Changes to a minibinder against an archaeal RelE/ParE family toxin

The target was an archaeal RelE/ParE family toxin from a type II toxin-antitoxin system.

Target sequence: MVIVEFDSIFEKKITRIKDSSLKDKLKKQIKKIVDNPKIGKPMKHERKNTREIYIRPFRLSYAFIELEDVLVFLDFYHKDKQ

Starting minibinder sequence: QKVIFATELYLLLLMLFLSGGSPETIKRFLRSAIKILKKNAGDDDEDNERVKRVIRRMKKFLKFLEEDEDEKKKQ

In silico complex, binder last:
Amino acid sequence: MVIVEFDSIFEKKITRIKDSSLKDKLKKQIKKIVDNPKIGKPMKHERKNTREIYIRPFRLSYAFIELEDVLVFLDFYHKDKQ
Amino acid sequence: QKVIFATELYLLLLMLFLSGGSPETIKRFLRSAIKILKKNAGDDDEDNERVKRVIRRMKKFLKFLEEDEDEKKKQ
């Protein structure tokens, strides 16, 4: 059982989502990640232990700290943003 | 397993928000969850610190939701 945390950036981003279809896709991916934190693509060039999943055209960024069994949802952003 | 319970409550709140729950309903649930978690804190120092972190994040989210509504009223 993983411990789940949410970064304030992530929280602020999801409160701005208006598209119900996108909200449903995000919910499904969050559930999948909680059940299996290693499904996202590792991002070795960025923050340590960071993974991403595509929810086109957006990316869901999270960290999985395996030694602590901690999952942190970090950001939800459009791929064209830096 | 107080940390797991706290985490599951917070995940449930975010899932409710993504399912179209109103900010008012989310704020009410946050206030209740914070109260419950504070009442049950204090048994184990390590677990207690992790629960306190969850409470702190819930408080920050509650404050954000309150401020966001205030900005909408100013329009």

Nothing was measured in an assay; every structure and every effect on binding is a model's prediction.

The first variant, L18M in the binder's first helix, was predicted to bind far more weakly than the starting design. Leu18 had rested against the target's Lys23, Leu26 and Lys27, but with methionine the binder could not be placed reliably. A branched leucine may fit between a neighbouring leucine and the greasy stems of lysines better than a longer, floppier chain does.

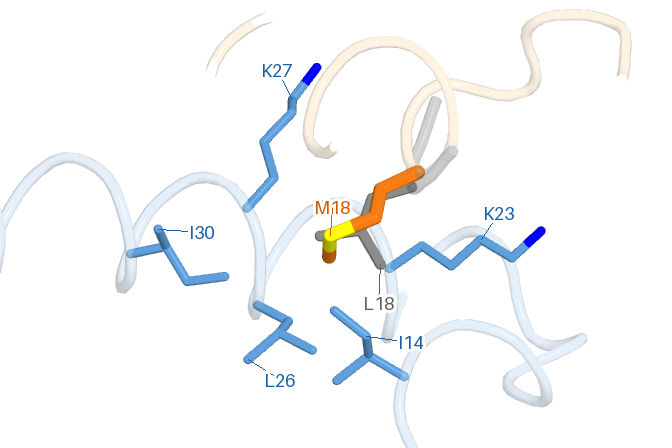
L18M near target Lys23, Leu26 and Lys27, with the old side chain gray, the new one orange and target residues blue. In every panel, a dashed line is a polar contact in that particular model; the text counts only contacts that most of the models share.

With Y10K, in the same helix, predicted affinity fell sharply. Tyr10 had lain against the target's Phe6 and hydrogen-bonded to its Glu11. Lysine might in principle pair with that glutamate, yet no trustworthy complex emerged, suggesting that a positive charge could not stand in for the ring and its hydroxyl.

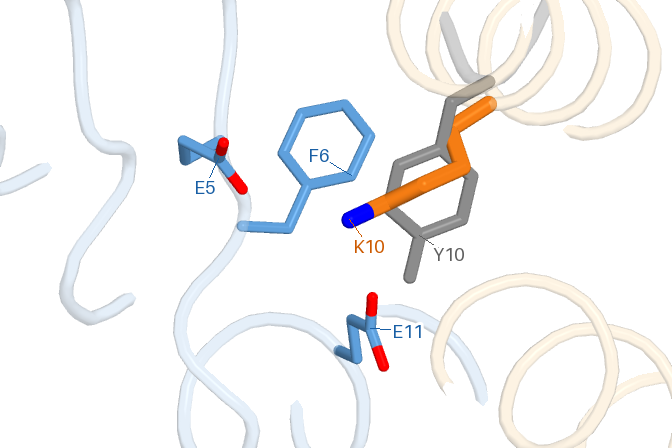
Y10K beside target Glu5, Phe6 and Glu11.

E8L, also in the first helix, was predicted to be tolerated, leaving binding about the same. Glu8 had only grazed the target's Met1, whereas leucine settled against it. Contact at the very end of the target chain apparently added little, and the starting design was kept.

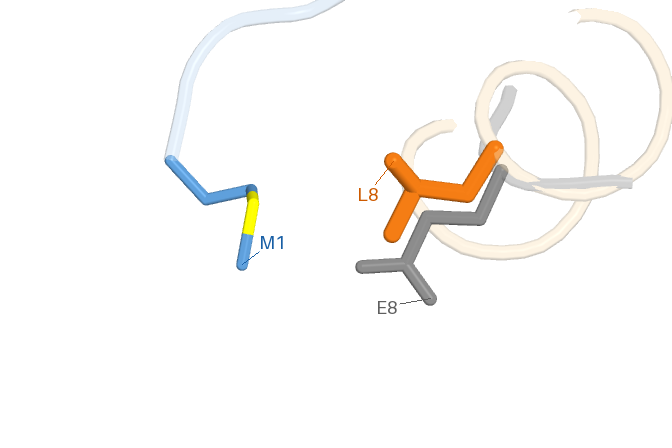
E8L beside target Met1.

R50E, in the binder's third helix, was predicted to bind far more tightly. Arg50 had leaned on the target's Ile3 and formed a salt bridge with its Glu68, while the new glutamate made no lasting contact with the target. Elsewhere, binder Leu11 reached target Val4, binder Phe17 reached target Lys23, and binder Phe61 reached target Ile14. The binder's Val3 and Thr7 lost touch with target Ile3 and Val4, respectively.

Giving up the salt bridge may have let the binder seat its hydrophobic residues better, though that is an inference. This became the best design so far, and the following variants were built on it.

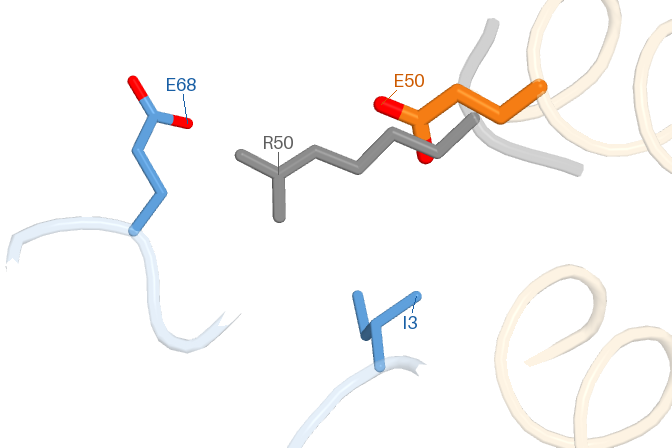
R50E with target Ile3 and Glu68.

F61Y, in the third helix, was predicted to be severely damaging. Phe61 had sat against the target's Glu11, Ile14 and Thr15, and the tyrosine variant had no dependable binding arrangement. Tyrosine adds only a hydroxyl, so the site may lack either room or a hydrogen-bond partner for it.

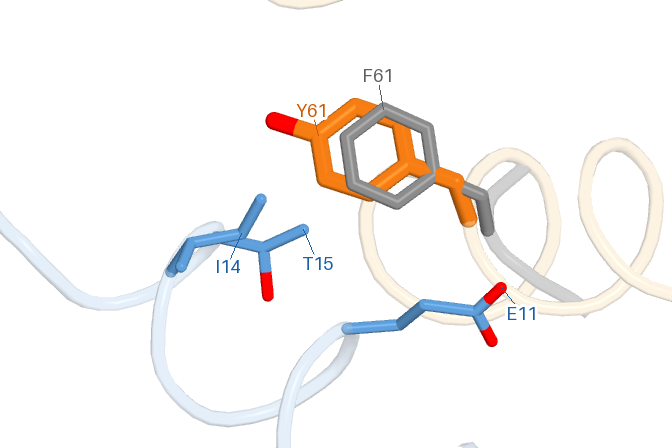
F61Y, laid onto the earlier design's pose, with target Glu11, Ile14 and Thr15.

Back in the first helix, F17V was expected to be a much weaker binder. Phe17 had spanned the target's Thr15 and Lys23, while valine touched its Ile14 and Thr15. Despite some new contacts nearby, binder Leu11, Leu18 and Phe61 parted from target Val4, Lys23 and Ile14, respectively. Valine was probably too short to do the ring's job.

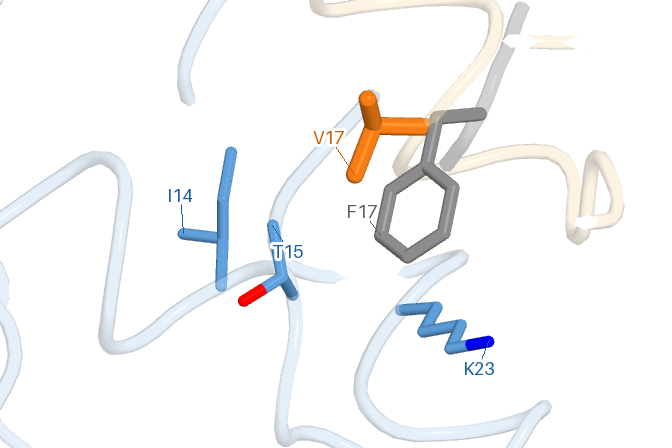
F17V among target Ile14, Thr15 and Lys23.

For L11I, predicted binding was far weaker. Leu11, in the first helix, had covered the target's Val4 and Phe6, and with isoleucine the binder's placement became uncertain. These side chains are the same size, but isoleucine branches closer to the backbone, which may suit both the helix and the target's strand less well.

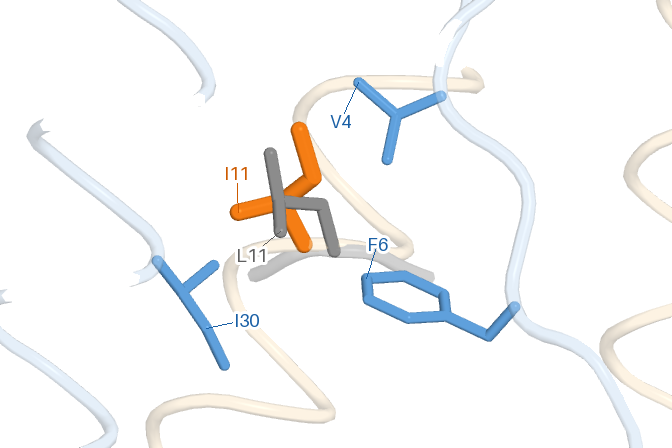
L11I near target Val4, Phe6 and Ile30.

E71L, near the end of the third helix, made predicted affinity fall steeply. Glu71 had formed a salt bridge with the target's Arg16, whereas leucine merely brushed that arginine and the adjacent Thr15. Packing along the binder's first helix also shifted. Losing the charge pair was the likeliest cause.

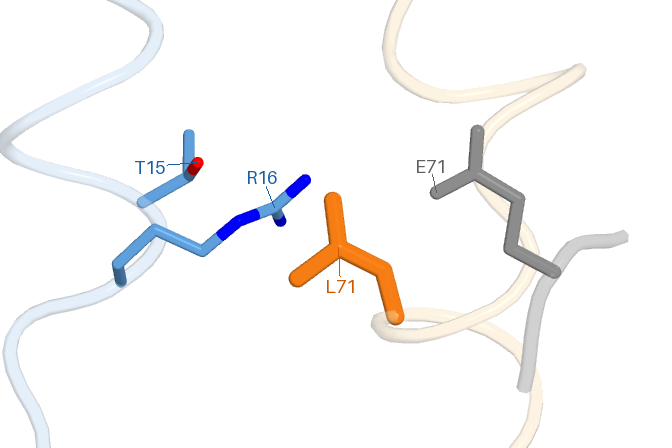
E71L with target Thr15 and Arg16, the old binder laid onto the new pose.

K2I, at the start of the first helix, was predicted to bind more weakly. Neither lysine nor isoleucine held any consistent contact with the target. Far along the chain, binder Lys72 came away from target Lys18, but the contacts offered no clear explanation.

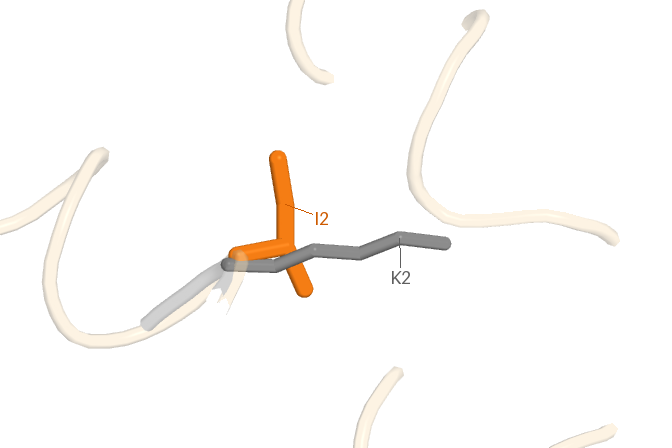
K2I, with no target residue close enough to be drawn.

E71K was predicted to be highly damaging. In place of the glutamate that had paired with target Arg16, it put a positive charge, and the model found no convincing complex. Lost attraction, perhaps compounded by repulsion, would fit both this result and the one for leucine.

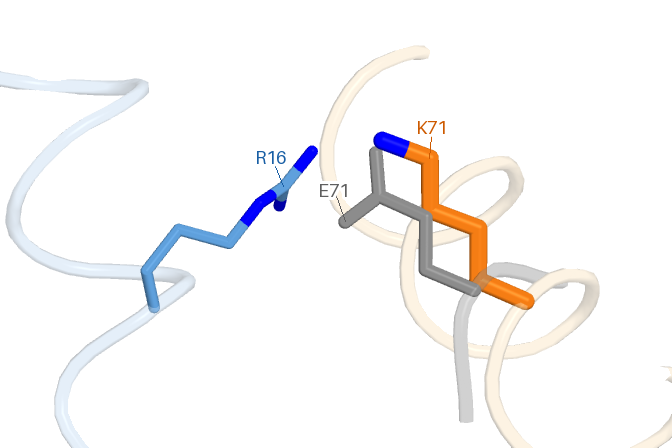
E71K, laid onto the earlier design's pose, beside target Arg16.

One turn earlier in that helix, E67P gave much weaker predicted binding. Glu67 had also made a salt bridge with target Arg16, and the proline variant could not be positioned with confidence. Proline both removes the charge and tends to disrupt a helix, and this variant could not separate those effects.

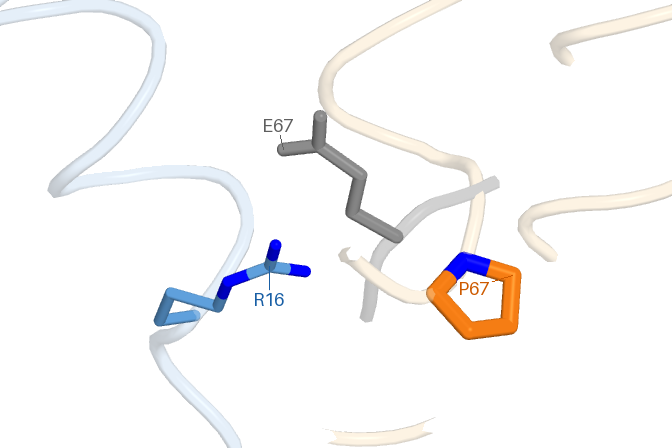
E67P beside target Arg16.

E71R was expected to be a far weaker binder. Arginine replaced the acidic partner of target Arg16, and again no reliable arrangement was found. Leucine, lysine and arginine had now all fared badly here, pointing to the negative charge as the useful feature.

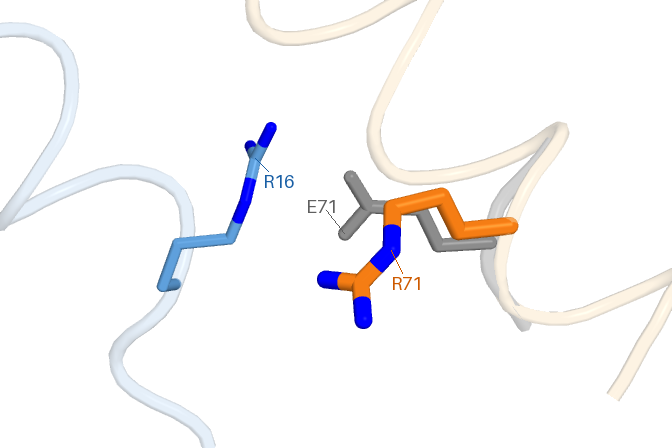
E71R, laid onto the earlier design's pose, beside target Arg16.

With F64Q, in the third helix, predicted affinity fell a long way. Phe64 had spread across the target's Ser8, Glu11, Lys12 and Thr15, with a backbone hydrogen bond to its Arg16. Glutamine left the binding mode unresolved. Although these target residues are polar, their carbon atoms probably offer a surface better suited to a flat ring than to an amide.

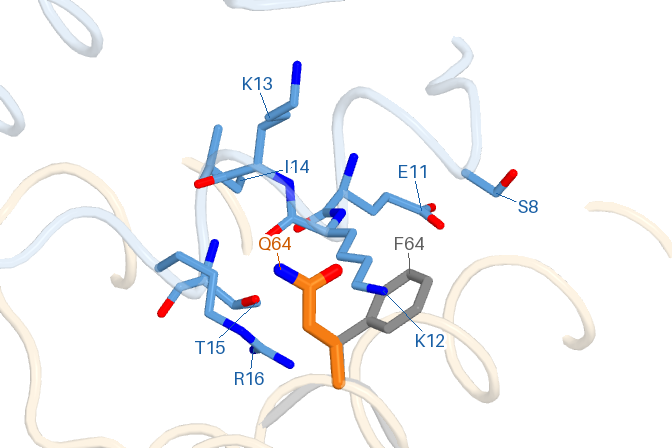
F64Q, laid onto the earlier design's pose, with target Ser8, Glu11, Lys12, Thr15 and Arg16.

F17Y was predicted to bind far more weakly. It kept the ring that had reached target Thr15 and Lys23, yet yielded no credible complex. Taken with the valine result, this suggested a position that needs phenylalanine's reach but cannot accommodate an added polar tip.

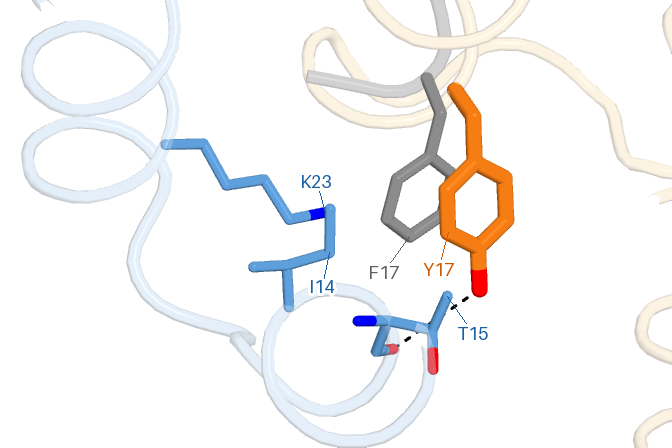
F17Y among target Ile14, Thr15 and Lys23.

L14F, in the first helix, was predicted to be very damaging. The binder's Leu14 had touched the target's Phe6 and Ile14, and phenylalanine extended to target Phe10 and Glu11 as well. However, binder Leu11 lost target Val4, and binder Phe17 and Leu18 both lost target Lys23. The bulkier residue may have made its own contacts by prying its neighbours away.

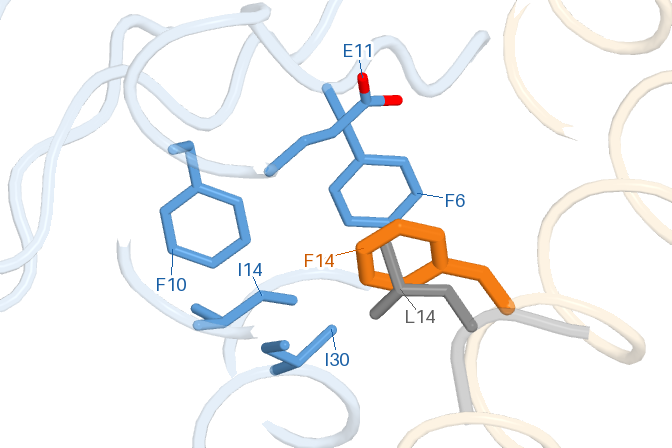
L14F among target Phe6, Phe10, Glu11 and Ile14.

L14V, at the same position, was predicted to bind more tightly than the best design so far, and it was kept. Valine stayed against target Phe6 and gave up target Ile14. The contacts alone did not explain the gain, but alongside the phenylalanine result it suggested a crowded spot where a smaller side chain fits more comfortably.

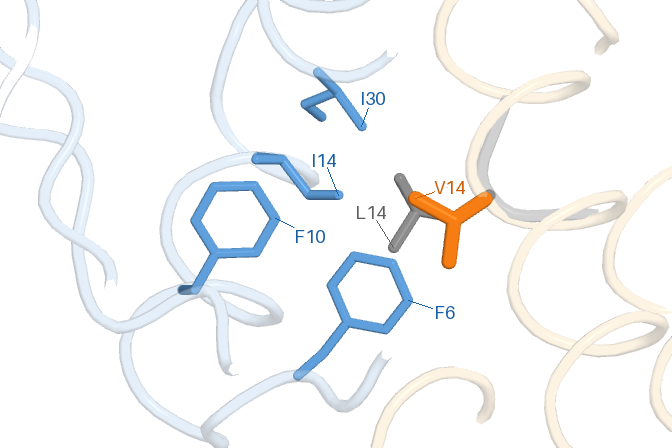
L14V among target Phe6, Phe10, Ile14 and Ile30.

The best design overall thus carried R50E and L14V, and it was predicted to bind far more tightly than the starting design.

Final sequence: QKVIFATELYLLLVMLFLSGGSPETIKRFLRSAIKILKKNAGDDDEDNEEVKRVIRRMKKFLKFLEEDEDEKKKQ

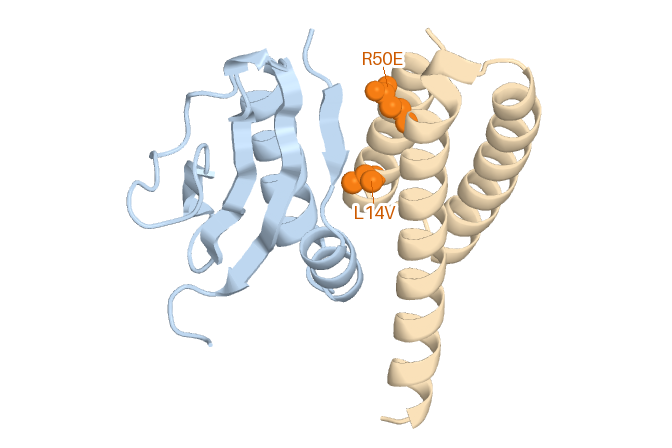
The whole final complex, with the target pale blue, the binder pale orange and the side chains changed by L14V and R50E as orange spheres.

So what does this target want from a binder? The predictions favored a closely fitted hydrophobic face. On the binder's first helix, that meant Tyr10 and Leu11 over target Phe6, a small valine at position 14, Phe17 toward target Thr15 and Lys23, and Leu18 against target Leu26 and its flanking lysines. Binder Met15, Ser19 and Arg57 also made contact but were never varied.

On the third helix, the predictions favored phenylalanines at 61 and 64 against the target helix bearing Glu11 and Thr15, and a negative charge at 71 facing target Arg16, where binder Asp68 also paired. At position 50, they preferred a glutamate free of the target to a salt-bridging arginine. They argued against extra bulk at 14, hydroxyls on the rings at 17 and 61, a polar amide at 64, proline at 67 and a hydrophobic or positive residue at 71, and even against seemingly mild replacements for the leucines at 11 and 18.